# Tuning a minibinder against an L7Ae-family ribosomal protein

The target is an L7Ae/L30e/S12e/Gadd45 family ribosomal protein from Sporomusaceae, or possibly one domain of it: MSLQEQRVISLLGLAQRAGRLISGEVAVRKAMQQKKVELLLIAADASANTRKSYQDAAAYYGVTYILFSSKLEMGEGIGKAHRAAVALTDKGFAARVQELVRQSEMNMGVD

The starting design is an 85-residue minibinder: DSIREEVDRILEEIAEEFEEDDDDDEIRRLRRKQLSLLFKVLGALSEAEKGRGRRRNRRKARKYLRKAKKLRRKLKRLIARRRRQ

Modelled complex:
């Protein structure tokens, strides 16, 4: 795992403490419907059906999404059990997360 | 040192701090304000990097960072005082 991925996980914990992260399937889907979500993170190891379901919902509501990390790492990073998806509600924070993910992909040769 | 490097360092420091102190309602509220200011720094830097009001947004980023640092010192003092009581 890259240093940038570790930084993103740490930032998710801060977003949770700041009340700027939503997790749990029902809450995440409701937040997208309410246009509160700036970025949806979908666990890369979620099932194909789960990933498609979140991707389709995000596309429908115009929510940007990325595949990132794992259910375990995202869940543990916010002090919860596994999480297939988390939703970020702060624009500046979401922009930083996307930048770190892009940097991680470049530094690791696009893994 | 750039504004981005300083905000990133502060966020990392906060991530290592005791979360239990945030159980106090006043401390939790002030922590949320502190993090909100730091997130505003990130947002202003993002806009400046996109070329959207570069000078204005860098000025906003410095302002928010100064406010976040002042609040960080106040918060540390409040936490220390509450622990002694």
């Amino acid at each position: 795992m890259s240093l940038q991925e570790q930084r993103v996980i740490s930032l998710l914990g801060l977003a949770q403490r700041a009340g700027r992260l939503i997790s749990g399937e029902v809450a995440v889907r409701k937040a997208m419907q309410q246009k509160k979500v700036e970025l949806l993170l979908i666990a890369a190891d979620a099932s194909a059906n789960t990933r498609k379901s979140y991707q389709d919902a995000a596309a429908y509501y115009g929510v940007t999404y990325i595949l990132f990390s794992s259910k375990l790492e995202m869940g543990e990073g916010i002090g919860k059990a596994h999480r297939a998806a988390v939703a970020l509600t702060d624009k500046g924070f979401a922009a930083r997360v996307q930048e770190l993910v892009r940097q991680s992909e470049m530094n690791m040769g696009v893994d | 040192d750039s504004i981005r490097e300083e905000v990133d360092r502060i966020l990392e420091e906060i991530a290592e701090e005791f979360e239990e102190d945030d159980d106090d309602d006043e401390i939790r509220r002030l922590r949320r304000k502190q993090l909100s200011l730091l997130f505003k720094v990130l947002g202003a830097l993002s806009e400046a990097e996109k070329g959207r009001g570069r000078r204005r947004n860098r000025r906003k980023a410095r302002k928010y960072l100064r406010k976040a640092k002042k609040l960080r010192r106040k918060l540390k003092r409040l936490i220390a005082r509450r622990r002694r009581q």

The target site combines a hydrophobic patch (Leu11, Leu14, Ala18 and Phe93) with charged residues (Arg7, Arg17, Arg20, Asp90, Arg96 and Glu99). Most lie in helices, while Arg20 and Asp90 sit in loops. The binder meets them with helix 1, helix 2 and the loop between.

All structures and binding changes here are computed by a model that predicts each variant's interface, and none is measured. Each round makes one mutation in the template, the best design so far, and is judged against it.

## Side chains along the two helices

Binder Leu11, in helix 1, rests against the target's Leu11 and Leu14. What happens when Leu11 is changed to Ala?

The mutation is predicted to weaken binding greatly. The model cannot place the binder with confidence, so there are no new contacts to read. Alanine probably falls short of the two target leucines.

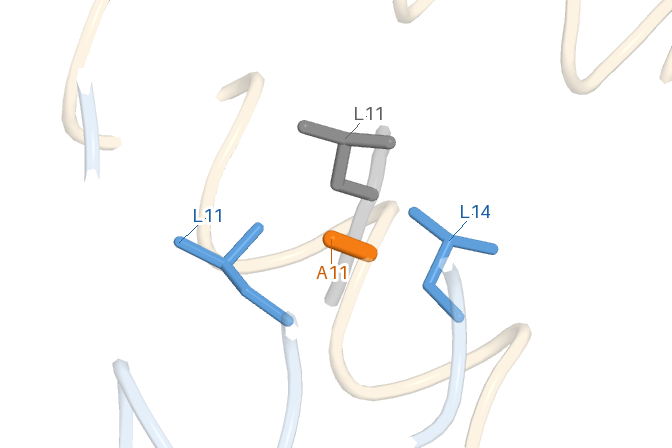
Binder Leu11 to Ala beside target Leu11 and Leu14, with the old side chain gray, the new one orange and target residues blue. The close-ups each come from a single predicted structure, whose polar contacts are dashed; some don't hold up in repeat predictions, and the text doesn't count them.

In helix 2, binder Arg32 lies against target Ala18. How does Arg32 to Met fare?

Affinity is expected to fall sharply. Methionine keeps the Ala18 contact and adds target Arg20. Elsewhere, binder Phe18 gains a backbone hydrogen bond to target Arg17, while the two Leu11 residues part. These contacts do not clearly explain so large a loss.

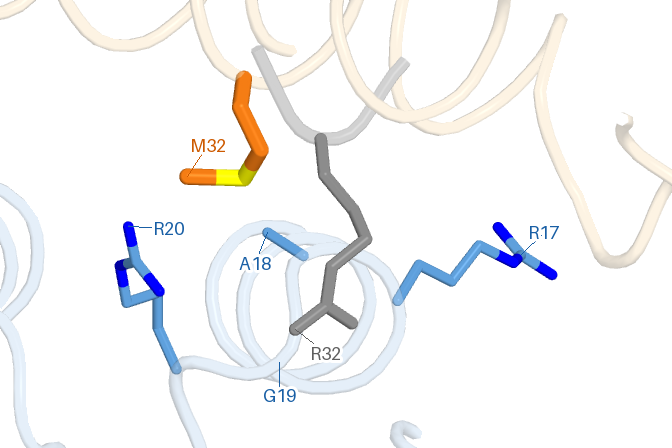
Arg32 to Met, with target Arg17, Ala18, Gly19 and Arg20.

Binder Leu42, also in helix 2, nestles against target Gly92, Phe93 and Arg96. What does Leu42 to Trp do?

It is expected to reduce affinity. Tryptophan keeps all three partners and reaches target Leu11, but binder Phe39 loses target Ala18. The large ring may nudge the helix out of its fit.

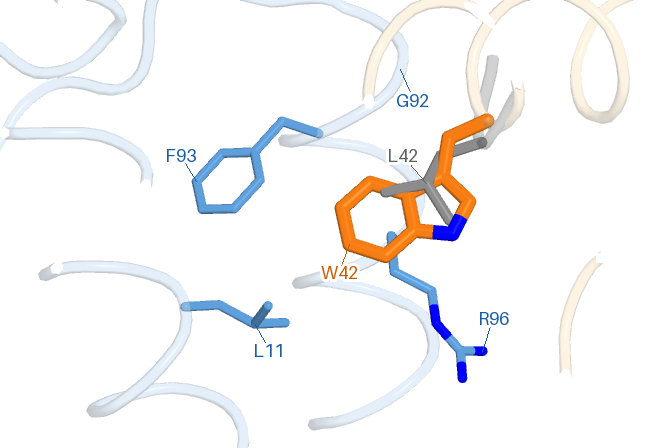
Leu42 to Trp, with target Leu11, Gly92, Phe93 and Arg96.

Binder Glu47, in helix 2, only grazes target Lys91. What follows from Glu47 to Lys?

Binding is predicted to weaken. The lysine makes no lasting contact with the target. The charge reversal may replace a loose attraction to Lys91 with repulsion on this arginine-rich surface.

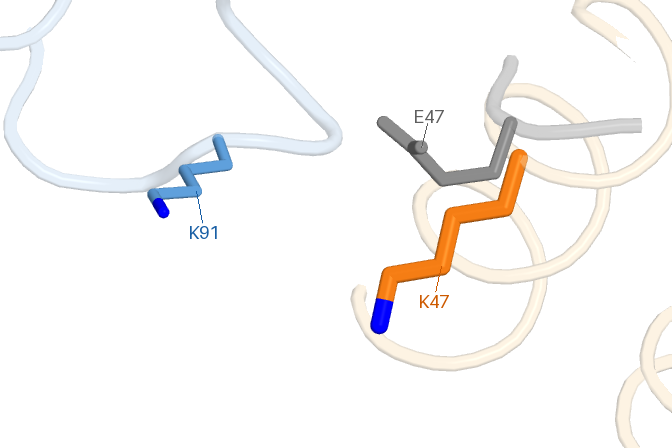
Glu47 to Lys, with target Lys91.

## Helix 1 and the adjoining loop

Binder Asp8, in helix 1, forms salt bridges with target Arg7 and Arg96. What is the effect of Asp8 to Val?

A large drop in affinity is expected. Valine touches Arg96 but can form neither salt bridge, and binder Arg32 slips off target Ala18. The aspartate likely serves as an anchor between the two arginines.

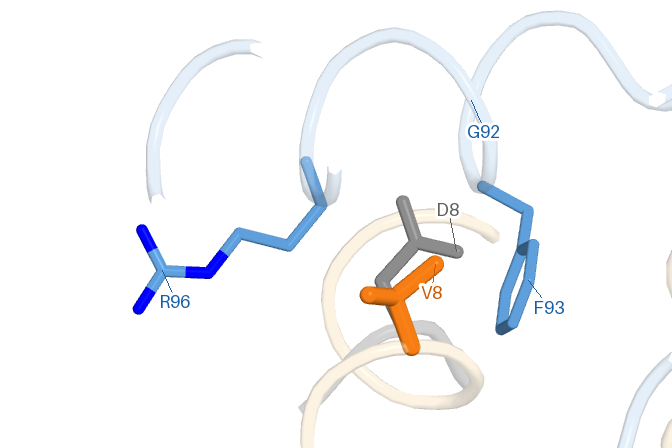
Asp8 to Val, with the old binder laid onto the new pose and target Gly92, Phe93 and Arg96 drawn.

With the template's Asp8 still bridging those arginines, how does Asp8 to Glu compare?

This too is predicted to weaken binding greatly, and no reliable pose emerges. Glutamate has the same charge but is one carbon longer. Together, the two rounds suggest that both the charge and its exact placement matter.

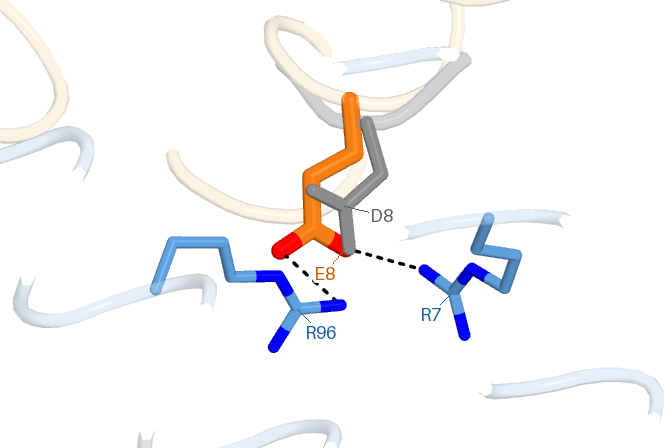
Asp8 to Glu, with target Arg7 and Arg96.

In the binder's loop, Asp22 makes a salt bridge with target Arg17. What comes of Asp22 to Ala?

Predicted affinity is about the same, and the template stays. Alanine has no steady partner, and the Leu11 pair separates, but binder Asp21 now bridges to Arg17. The acidic loop appears able to supply a substitute.

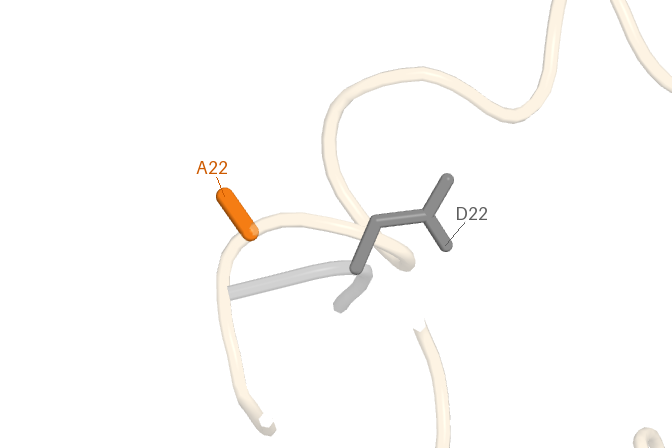
Asp22 to Ala, with the old binder laid onto the new pose and no target residue near enough to draw.

Binder Leu11 contacts target Leu11 and Leu14 in the template. How is Leu11 to Ile received?

It is expected to reduce affinity severely, and, as with alanine, the binder's placement is uncertain. Isoleucine matches leucine in size but branches next to the backbone and favors helices less. The position seems to need leucine's shape as well as its bulk.

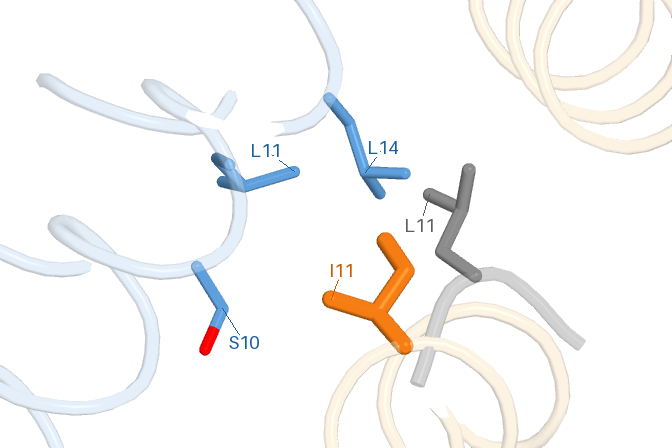
Binder Leu11 to Ile, with target Ser10, Leu11 and Leu14.

## Around the hydrophobic patch

Binder Phe39, in helix 2, touches target Ala18, Arg20, Asp90 and Phe93. What does the model make of Phe39 to Trp?

It predicts much weaker binding and finds no dependable pose. The larger ring may not fit among these residues, though without a pose that is a guess.

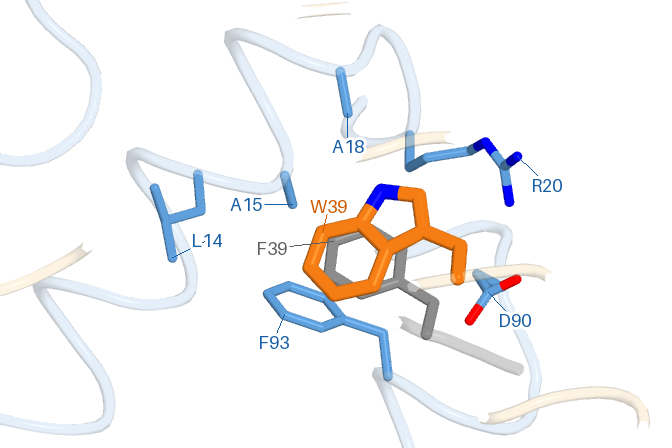
Phe39 to Trp, with target Leu14, Ala15, Ala18, Arg20, Asp90 and Phe93.

Starting from the same four partners, what about Phe39 to Leu?

Again, affinity is expected to drop steeply. Leucine keeps target Arg20, Asp90 and Phe93 but loses Ala18. Binder Arg32 also leaves Ala18 and the Leu11 pair parts, although binder Glu19 gains a salt bridge to target Arg17. The cause may be this wider shift in seating more than side-chain size itself.

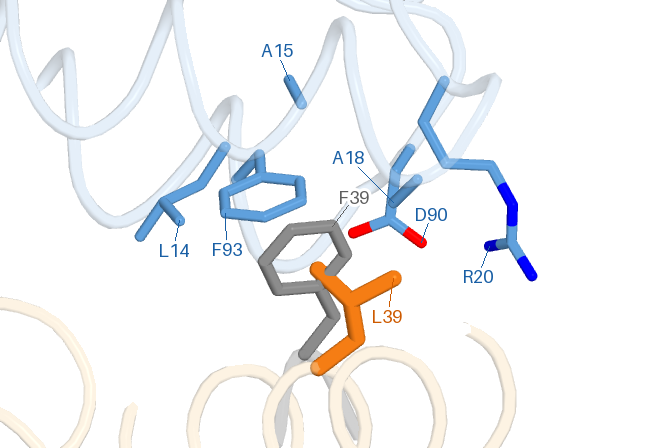
Phe39 to Leu, with target Leu14, Ala15, Ala18, Arg20, Asp90 and Phe93.

Binder Ala15, in helix 1, sits against target Leu14. What results from Ala15 to Met?

The mutation is predicted to weaken binding substantially. Methionine touches target Ser10, Leu11 and Leu14, so the loss comes despite added partners. The helices probably approach too closely here for a long side chain.

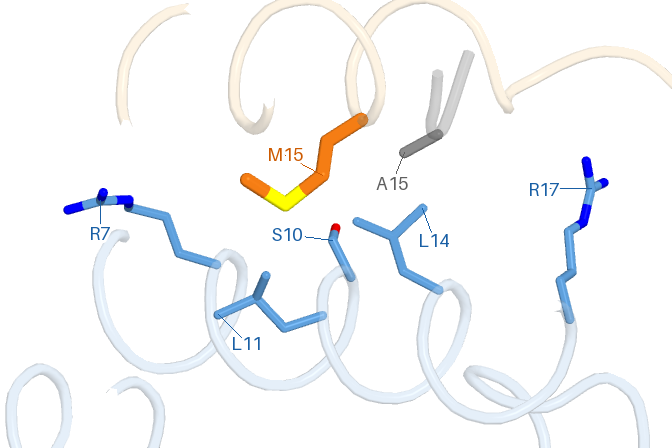
Binder Ala15 to Met, with target Arg7, Ser10, Leu11, Leu14 and Arg17.

Binder Ser36, in helix 2, hydrogen-bonds to target Arg20. How does Ser36 to Leu turn out?

It is expected to enhance affinity greatly, and this design becomes the template. Leucine trades the hydrogen bond for packing against Arg20. Target Arg17 gains a salt bridge from binder Glu19 and a contact from binder Leu35, and it no longer lies near the like-charged binder Arg31. Arginine's stem is nonpolar, so covering it may be worth more than an exposed hydrogen bond. Leucine may also steady the helix.

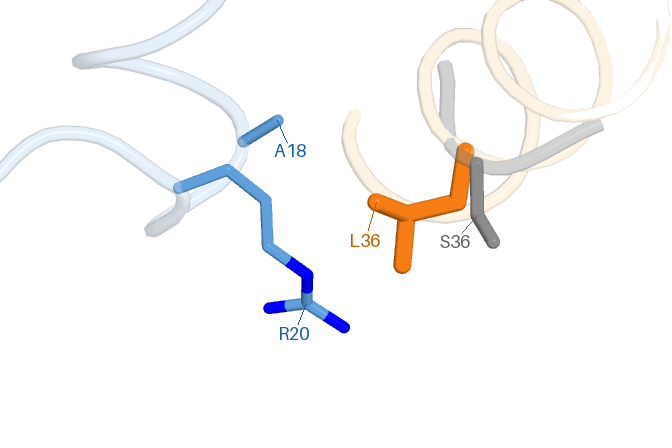
Ser36 to Leu, with target Ala18 and Arg20.

## Helix 2 from the patch to Glu99

In the Leu36 template, binder Phe39 touches target Leu14, Ala15, Ala18, Arg20, Asp90 and Phe93. What does Phe39 to Met do here?

Predicted binding hardly changes, so the mutation is not kept. Methionine gives up target Leu14 and Ala18 but holds the others, while binder Leu11 reaches target Phe93. With Leu36 present, the aromatic ring appears dispensable.

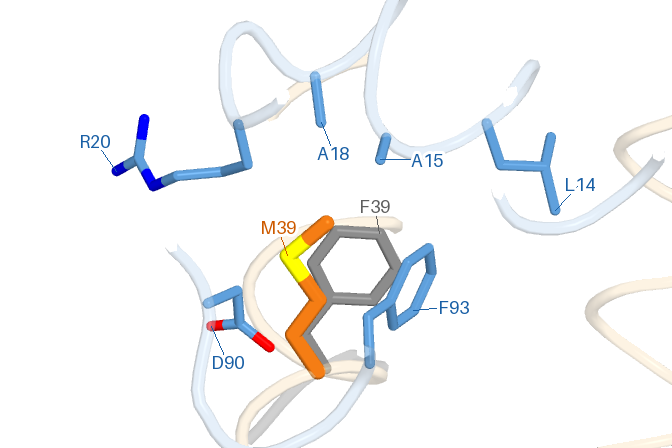
Phe39 to Met, with target Leu14, Ala15, Ala18, Arg20, Asp90 and Phe93.

Further along helix 2, binder Glu49 lies near target Glu99, which shares its charge. What is the outcome of Glu49 to Phe?

Affinity is expected to stay about level, and the template stands. Phenylalanine removes the like-charge pairing but finds no stable partner. The repulsion is probably mild at this edge of the interface.

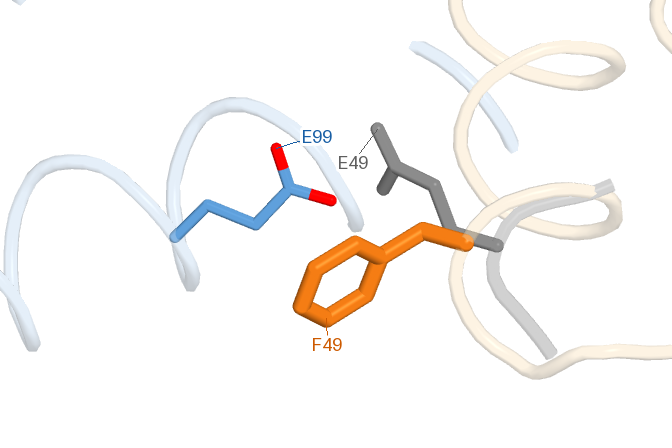
Glu49 to Phe, with target Glu99.

The template's Phe39 still spans the target from Leu14 and Ala18 to Asp90 and Phe93. What happens with Phe39 to Ala?

It is predicted to strengthen binding, and it joins Leu36 in the template. Alanine touches only target Phe93, and binder Glu19 stops packing against target Arg17 while keeping its salt bridge. A small side chain may let helix 2 settle more comfortably once Leu36 holds Arg20. Size alone does not explain the series, since leucine fares so poorly. However, Leu and Trp are tested only with Ser36, and Met and Ala only with Leu36, so the background may matter.

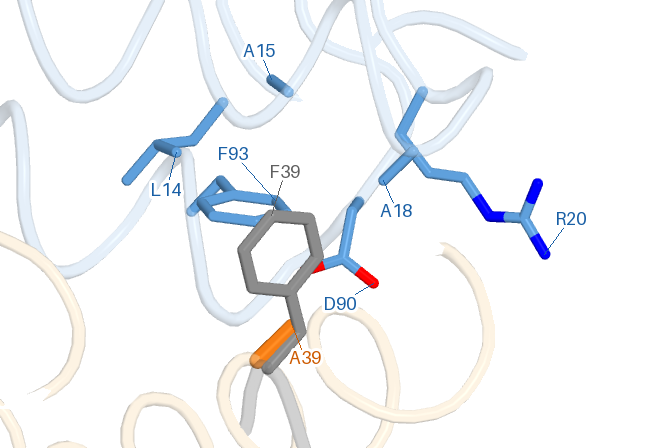
Phe39 to Ala, with target Leu14, Ala15, Ala18, Arg20, Asp90 and Phe93.

Binder Glu49 remains close to target Glu99 in this template. How does Glu49 to Met perform?

No appreciable change in affinity is predicted, and Glu49 stays. Like phenylalanine, methionine makes no persistent target contact, though binder Glu19 resumes packing against target Arg17. Position 49 seems to contribute little.

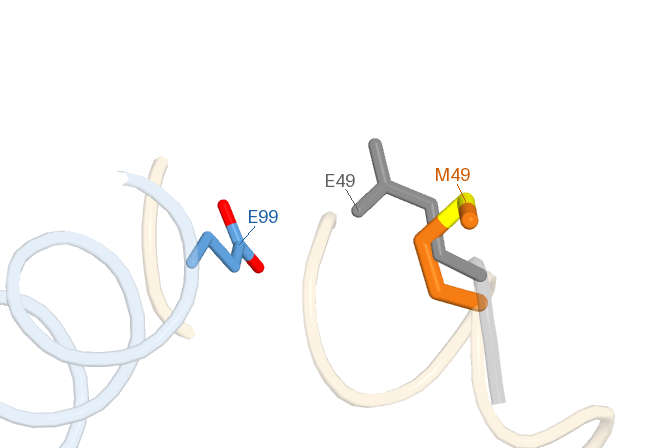
Glu49 to Met, with target Glu99.

## What the target wants from a binder

The best design carries Ser36 to Leu and Phe39 to Ala. Its modelled interface is confident, and it is predicted to bind far more strongly than the starting design: DSIREEVDRILEEIAEEFEEDDDDDEIRRLRRKQLLLLAKVLGALSEAEKGRGRRRNRRKARKYLRKAKKLRRKLKRLIARRRRQ

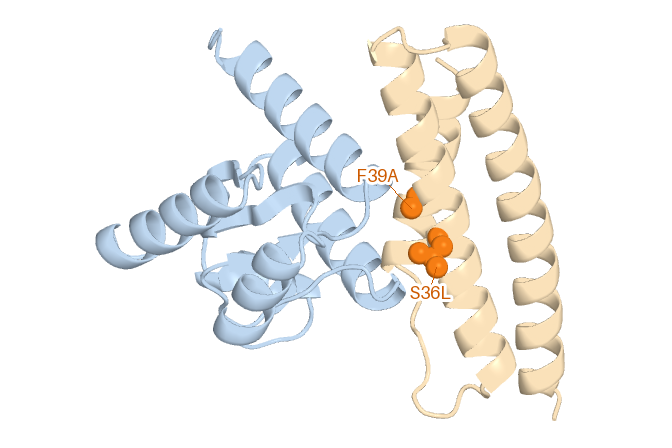
The whole final complex, with the target pale blue, the binder pale orange and the side chains that differ from the start as orange spheres.

On binder helix 1, the predictions favor aspartate at 8 to bridge target Arg7 and Arg96, with leucine at 11 and a small alanine at 15 against target Leu14. In the loop, they tolerate a change in which acid meets target Arg17, a role Glu19 fills in the final design.

On helix 2, they favor arginine at 32, which ends up hydrogen-bonded to the backbone of target Ala18, and leucine at 36 against target Arg20. Alongside Leu36, alanine is preferred at 39, facing target Phe93. Leucine suits 42, against target Gly92, Phe93 and Arg96. Binder Arg4, Ile14 and Leu35 also contact the target but are untested, and position 49 tolerates both substitutions tried.

The predictions argue against extra bulk at binder positions 15, 39 and 42, against lysine at 47, and against even conservative swaps at 8 and 11. Across this site, they favor fit over the number of residues touched.